# Reading a nanobody interface on a nucleotide pyrophosphohydrolase

A small serine sits at the heart of this site, on a helix with acidic residues to one side and hydrophobic ones to the other. The target is a nucleotide pyrophosphohydrolase from Cyanophyceae, and the binder is a nanobody. All structures and binding outcomes here are computed, not measured.

Target sequence: MTAIGIKPSTFLPQGLRLERTHNLTLFKFTDELGERMQTLLDKKKDDQLTPDETLELEAIGELDDIFSYINAVMMAALPATTLEQTTNAQQT

Starting nanobody: QLQLVESGGGLVQAGGSLRLSCTASGSTRHMGWFRQGPGKEREFVAVISANGGRKYYVDSVKGRFTISRDNAKNTLYLQMNSLKSEDTAVYYCAADVSPPGGYDYWGKGTRVTVSS

Folding the sequences together gives this model.
């Protein structure tokens, strides 16, 4: 079986969700892709990734890093009140 | 409720160096440095992936600034070399805790002033 690299762009048609909040657009995962990434991260923690799952996780992780970069650029131009609204919406 | 505390800001002469630190109260994923200079819009400076393997910089700081992190200490760093007057700004640490990166948590900032 030849392992061919998975491009991050493979996940865009089904994995991208745009989140709009008061003049801010963020690139987010759909729930399905986010749950898949979490499943793969849990498997990695337990040393249970298959070779294909390792490639998949690497591609999803690269997409996560790309969205993070885009979101950082988006966040940089906001007024402080808009940032407060965004940060206040996040609860953990 | 994640908290981020920056330190290391100060007054420095042009051509000098300064190292900023940001300590997080818990585990984080993406982290980054942002800055806002006098009378300017905020800009991103550098971002780093959760494991430190991917780093991105705004063009104006490439080759001069280095972002890094020590996950055992929950600490983010920015090494700033060859400082210029245009680097004068309040520098903010930001982070997120779950994918994908949204930079939901921000510090209060540390002031950097570069004198000619």
């Amino acid at each position: 079986m030849t392992a061919i690299g998975i491009k991050p762009s493979t996940f865009l048609p089904q994995g991208l969700r745009l989140e709009r909040t008061h003049n801010l657009t963020l690139f987010k995962f759909t729930d399905e892709l986010g749950e898949r990434m979490q499943t793969l991260l849990d498997k990695k923690k337990d040393d249970q990734l298959t070779p294909d799952e390792t490639l998949e996780l690497e591609a999803i992780g690269e997409l996560d890093d790309i969205f993070s970069y885009i979101n950082a650029v988006m966040m940089a131009a906001l007024p402080a009140t808009t940032l407060e609204q965004t940060t206040n919406a996040q609860q953990t | 409720q994640l908290q981020l505390v920056e330190s290391g800001g100060g007054l420095v002469q042009a051509g000098g160096s300064l190292r900023l630190s940001c300590t997080a109260s818990g585990s984080t994923r993406h982290m980054g440095w942002f800055r806002q200079g006098p009378g300017k819009e905020r800009e991103f400076v550098a971002v780093i992936s959760a494991n430190g393997g991917r780093k991105y910089y705004v063009d104006s700081v490439k080759g001069r600034f280095t972002i890094s992190r020590d996950n055992a200490k929950n600490t983010l760093y920015l090494q700033m070399n060859s400082l210029k007057s245009e680097d004068t700004a309040v520098y903010y640490c930001a982070a997120d805790v779950s994918p994908p990166g949204g930079y939901d948590y921000w510090g209060k900032g540390t002031r950097v002033t570069v004198s000619s």

Numbering is sequential along each chain, not an antibody scheme. Mutations are always in the binder, and each mutant is compared with the reference, the best design so far.

## Around the target's central helix

Is the binder expected to hold more tightly or more loosely with Tyr56 to Arg, Pro100 to Gln and Gly101 to Thr?

Prediction: more loosely. In the reference, Tyr56 rests on target Tyr69, Pro100 meets target Lys28, Phe29 and Phe67, and the Gly101 backbone hydrogen-bonds to target Asp64 and Asn71. The mutant cannot be placed reliably, and no single mutation can be blamed.

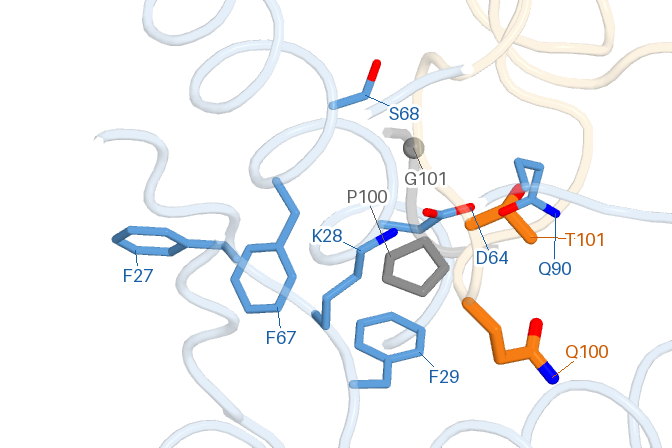
Pro100 to Gln and Gly101 to Thr overlaid on the reference pose, old side chains gray, new ones orange, and target residues including Phe29 and Phe67 blue. In every panel, a dashed line is a polar contact in that particular model; the text follows the consensus of the predictions, so the two can differ.

Would Tyr103 to His change the modelled binding?

Prediction: yes, it weakens. Tyr103 hydrogen-bonds to target Ser68 and lies against Ala72. Histidine yields no dependable pose; perhaps its smaller, more polar ring covers this helix poorly.

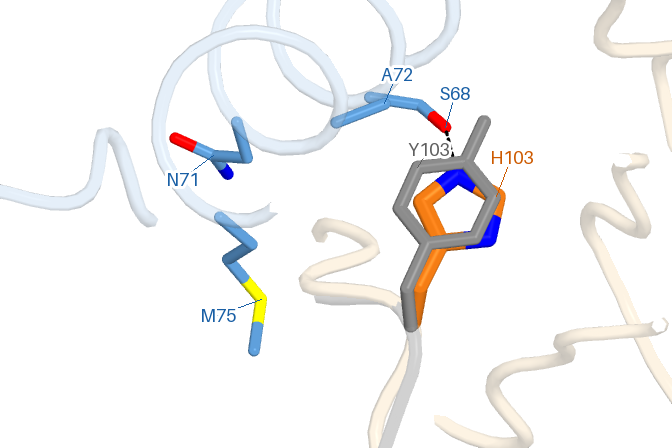
Tyr103 to His beside target Ser68 and Ala72.

Do His30 to Tyr, Pro99 to His and Asp104 to Tyr make the binder stickier?

Prediction: no, less sticky. His30 normally hydrogen-bonds to target Asp65, Pro99 touches target Met37, and Asp104 only grazes the surface. With the mutant's placement uncertain, the cause stays open.

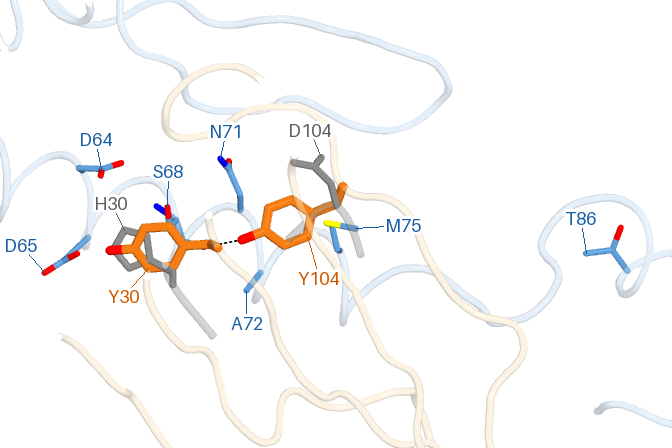
His30 to Tyr and Asp104 to Tyr, with target Asp65, Ser68 and Thr86.

Does the binder do better with Arg54 to Pro, Pro99 to Ala and Tyr103 to Phe?

Prediction: no, about the same, so the reference stays. Position 54 loses salt bridges to target Glu62 and Asp65, and Ala99 hardly reaches target Met37. Phe103 still touches target Ala72 but drops the hydrogen bond to Ser68, while binder His30 gains one. The salt bridges and tyrosine hydroxyl seem dispensable in this combination.

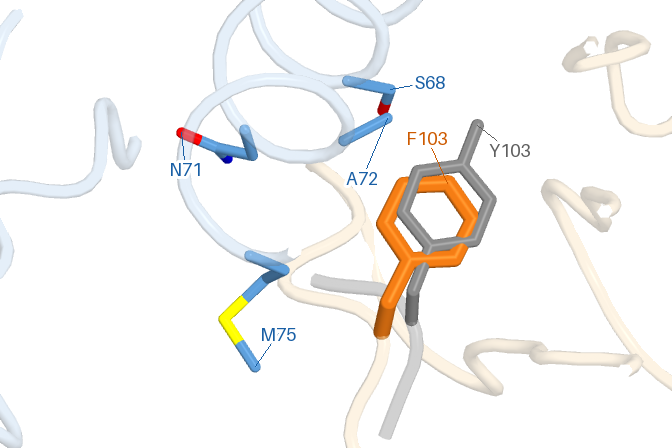
Tyr103 to Phe beside target Ser68 and Ala72.

What is your view: do Tyr56 to Asn and Tyr103 to Met help the binder stick?

Prediction: no, binding worsens. The rings that lay on target Tyr69 and Ala72 are both gone, and no convincing pose emerges. Either loss could matter.

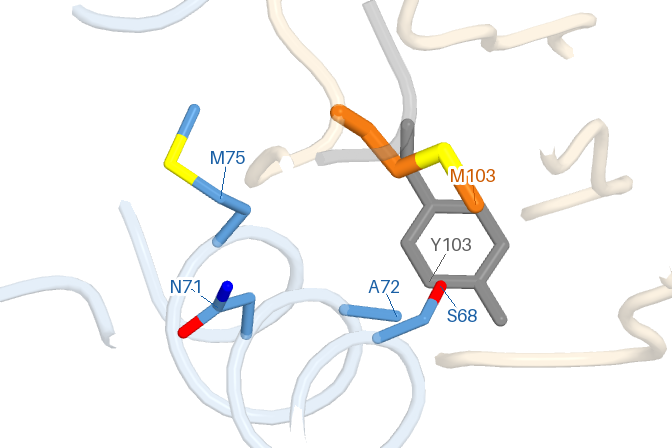
Tyr103 to Met near target Ala72 and Met75.

## The long binding loop and its neighbours

Does Asp96 to Thr improve the computed affinity?

Prediction: yes, and this mutant becomes the reference. Neither side chain contacts the target steadily, so the effect is presumably indirect, perhaps through the shape of the long loop, CDR3. Binder His30 and Gly101 gain hydrogen bonds to target Ser68, and Pro99 reaches target Asp64. In exchange, Gly101 loses its bond to Asp64, Tyr103 bonds only to the backbone of Ser68, and binder Trp106 leaves target Thr87.

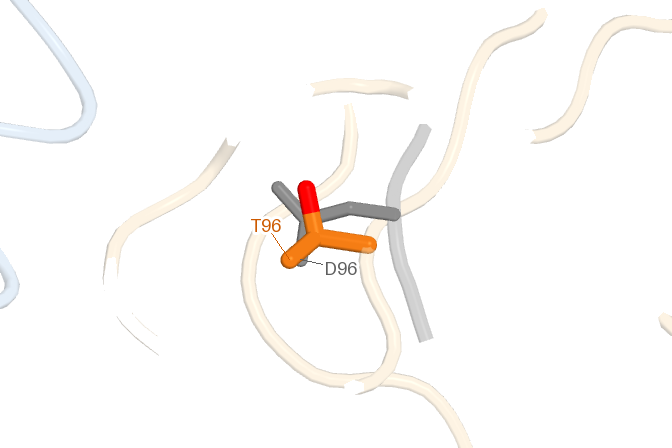
Asp96 to Thr, with no target residue near enough to draw.

Is the grip tighter or looser with His30 to Asn, Pro99 to Ala and Tyr103 to Phe?

Prediction: far looser, with no reliable pose. The reference's His30 hydrogen-bonds to target Asp65 and Ser68. The other two mutations were tolerated earlier, which casts suspicion on Asn30, but the background differs too.

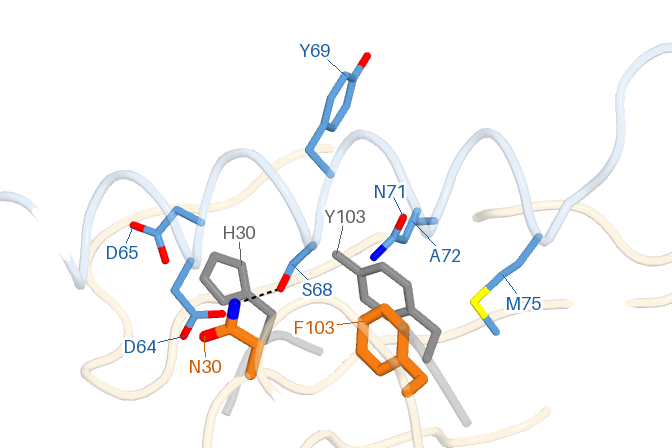
Tyr103 to Phe and His30 to Asn, with target Asp65, Ser68 and Ala72.

Would His30 to Asn with Pro100 to Ala bind any differently?

Prediction: yes, more weakly. Asn30 keeps target Ser68 but loses Asp64 and Asp65. Ala100 retains proline's partners and adds a backbone bond to target Asp64, while binder Gly101 loses its bonds to target Ser68 and Asn71.

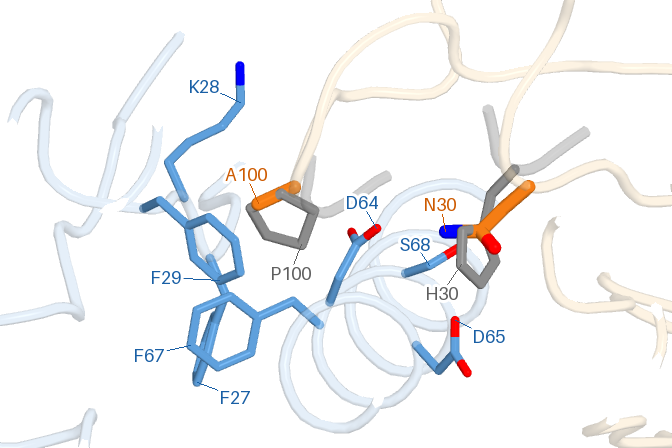
Pro100 to Ala and His30 to Asn, with target Phe29, Asp65 and Ser68.

Do Arg54 to Leu and Gly102 to Arg make the binder stickier?

Prediction: no, far less sticky. Arg54 had rested on target Asp65, and Gly102 had skimmed target Leu26 and Lys28. Arg102 might crowd or repel that lysine, and leucine is a poor partner for aspartate, but no trustworthy pose tests either idea.

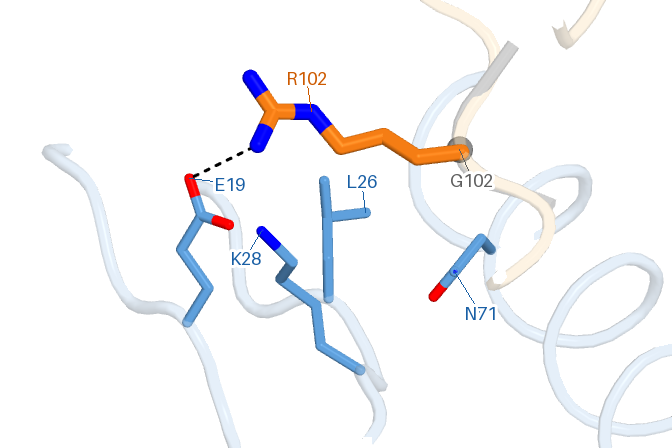
Gly102 to Arg near target Leu26 and Lys28.

Is binding better with Ser49 to Glu and Gly102 to Ala?

Prediction: no, much worse. Ala102 gains contact with target Leu26, but Glu49 brings a negative charge beside target Asp65, which loses its packing with binder His30 and Arg54. Repulsion is a plausible cause, though not isolated.

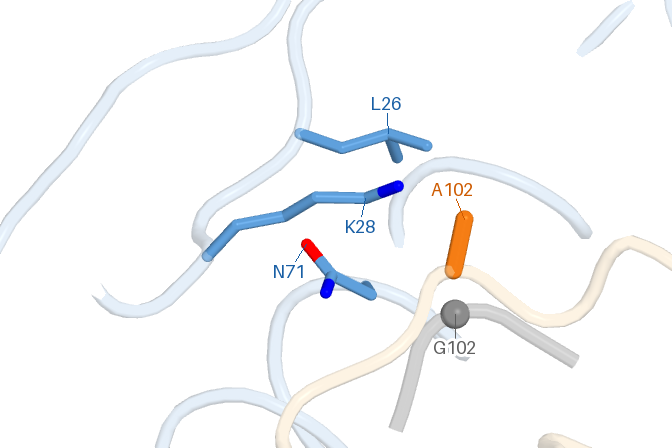
Gly102 to Ala near target Leu26, Lys28 and Asn71.

Would you expect His30 to Tyr, Ser49 to Arg and Tyr103 to Glu to help?

Prediction: no, binding is much worse, and the pose is unresolved. The mutations replace the histidine bonded to target Asp65 and Ser68, add bulk near Asp65, and put a charge where a ring covered target Ala72 and Met75.

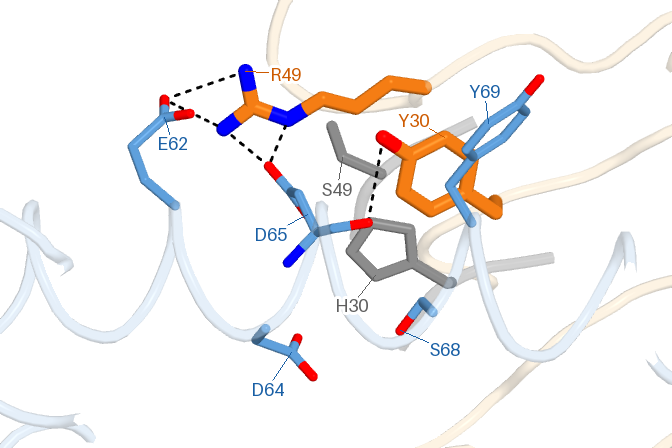
His30 to Tyr and Ser49 to Arg near target Glu62, Asp64 and Asp65.

Does Pro100 to Ala alone improve the computed affinity?

Prediction: no, affinity drops. Alanine still meets target Lys28, Phe29 and Phe67, and its backbone bonds to Asp64. However, binder Gly101 loses its bond to target Ser68, and binder Phe44 and Tyr103 lose some packing. Proline's rigidity may keep the loop seated.

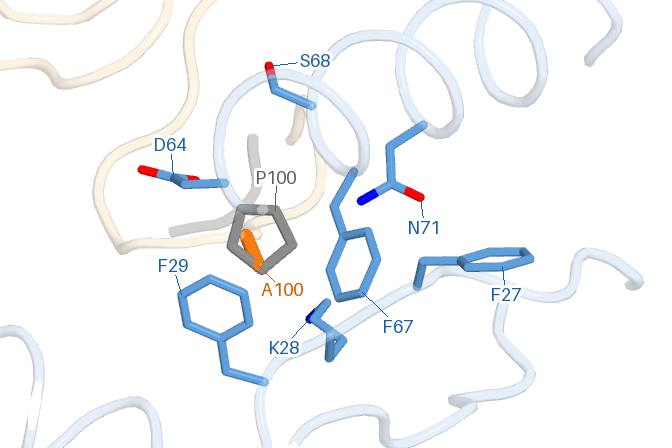
Pro100 to Ala beside target Phe29, Asp64 and Phe67.

Do Arg54 to Asn and Gly101 to Ser tighten or loosen the hold?

Prediction: they loosen it. Asn54 hydrogen-bonds to target Asp65, but Ser101 lacks glycine's backbone bonds to target Ser68 and Asn71, and binder His30 also loses its Ser68 bond. This turn may need glycine's conformational freedom.

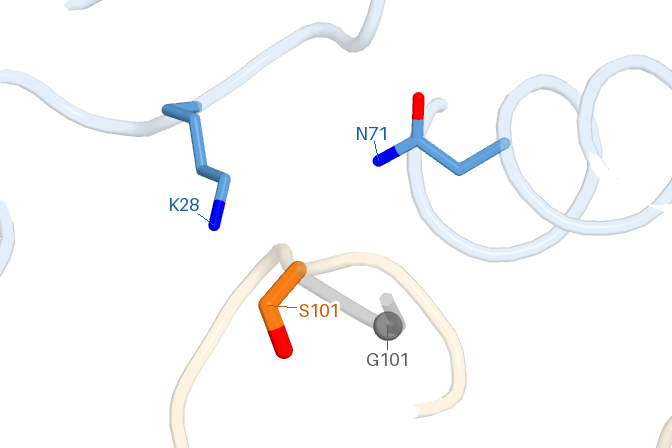
Gly101 to Ser near target Lys28 and Asn71, with the old binder overlaid on the new pose.

Would Tyr103 to Leu alter the modelled binding?

Prediction: yes, it weakens greatly. Tyrosine spans target Ser68, Asn71, Ala72 and Met75, whereas leucine gives no credible pose. Hydrophobicity alone seems insufficient, suggesting that a broad, flat ring matters.

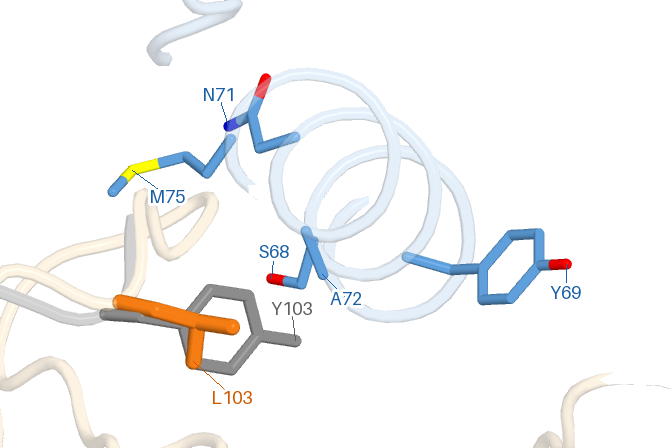
Tyr103 to Leu beside target Ser68, Ala72 and Met75.

## The target's Met37 patch

Do Pro99 to Phe and Gly102 to Ser make the binder stickier?

Prediction: yes, stickier, and both join Thr96 in the reference. Proline touched target Met37 and Asp64; phenylalanine spreads across Phe29, Gly34, Met37, Gln38 and Leu41. Ser102 settles against target Lys28. Covering the largely hydrophobic patch probably helps, though the mutations are not separated here.

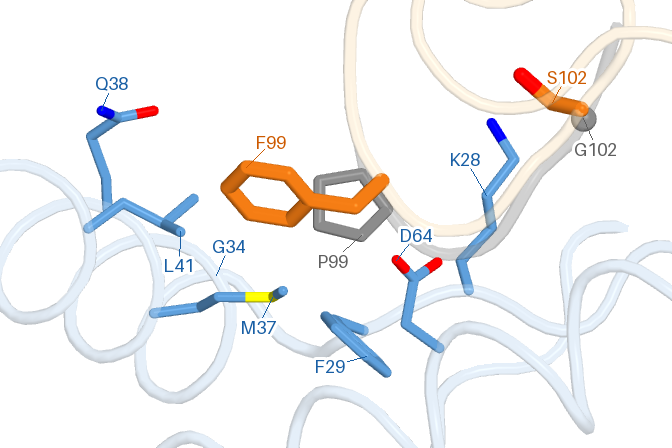
Pro99 to Phe and Gly102 to Ser, with target Lys28, Met37 and Leu41.

Does the binder do better with Thr96 to Ile and Phe99 to Pro?

Prediction: no, far worse. Position 99 retreats to target Met37 alone. Ile96 now presses on target Ser68, which loses its hydrogen bonds with binder His30 and Gly101. Both changes could contribute.

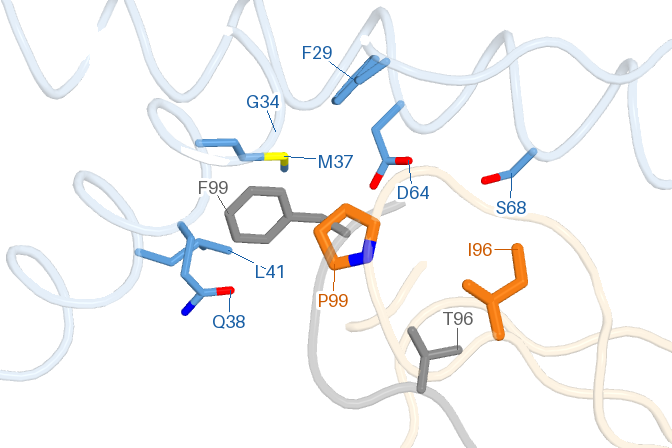
Phe99 to Pro and Thr96 to Ile, with target Met37, Leu41 and Ser68.

## The helix face and adjoining strand

What do you think: do Ala50 to Pro, Arg54 to Thr and Tyr103 to Trp help the binder stick?

Prediction: yes, binding improves, and all three enter the reference. Thr54 replaces a salt bridge to target Asp65 with a hydrogen bond, and Pro50 just brushes that residue. Trp103 keeps the bond to the target's Ser68 backbone and lies on Asn71 and Ala72, while binder Phe34 regains target Ala76. These contacts single out no cause.

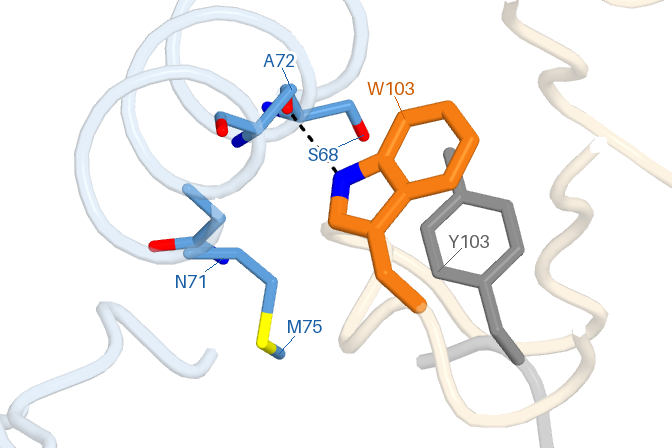
Tyr103 to Trp beside target Ser68, Asn71 and Ala72.

On this background, does Pro100 to Ala improve the computed affinity?

Prediction: no, affinity drops. Ala100 gains backbone bonds to target Asp64 and Asn71 but leaves Phe67. Binder Gly101 and Asp104 lose their bonds to target Ser68 and Gln90, respectively. New hydrogen bonds need not repay what they displace.

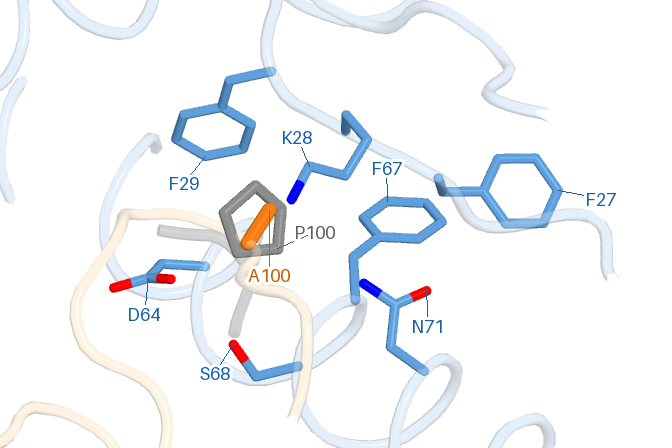
Pro100 to Ala with target Asp64, Phe67 and Asn71.

## The whole interface

The best design carries Pro50, Thr54, Thr96, Phe99, Ser102 and Trp103. It is predicted to bind far better than the start, with a confidently modelled interface.

Final sequence: QLQLVESGGGLVQAGGSLRLSCTASGSTRHMGWFRQGPGKEREFVAVISPNGGTKYYVDSVKGRFTISRDNAKNTLYLQMNSLKSEDTAVYYCAATVSFPGSWDYWGKGTRVTVSS

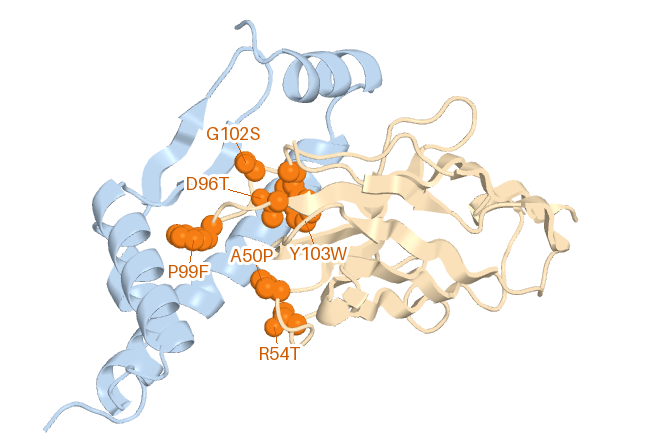
The final complex, target pale blue and binder pale orange, with mutated side chains as orange spheres.

The predictions favor large aromatic side chains at binder position 99, over the target's Met37 patch, and at 103, along its central helix. Between them, they favor Pro100 against target Phe29 and Phe67, and Gly101 bonding to target Ser68 and Asn71. Threonine at 96 appears to support this loop indirectly.

Around target Asp64 and Asp65, the favored design uses Arg29, His30 and Thr54, although positions 30 and 54 change only alongside others. Binder Phe34, Phe44, Tyr56 and Trp106 cover the hydrophobic stretch from target Tyr69 onward.

The predictions disfavor histidine or leucine at binder position 103 and alanine at 100. With less certainty, because the evidence comes from combined mutations, they also argue against replacing His30 or Gly101, an acid at 49, and a bulky positive side chain at 102.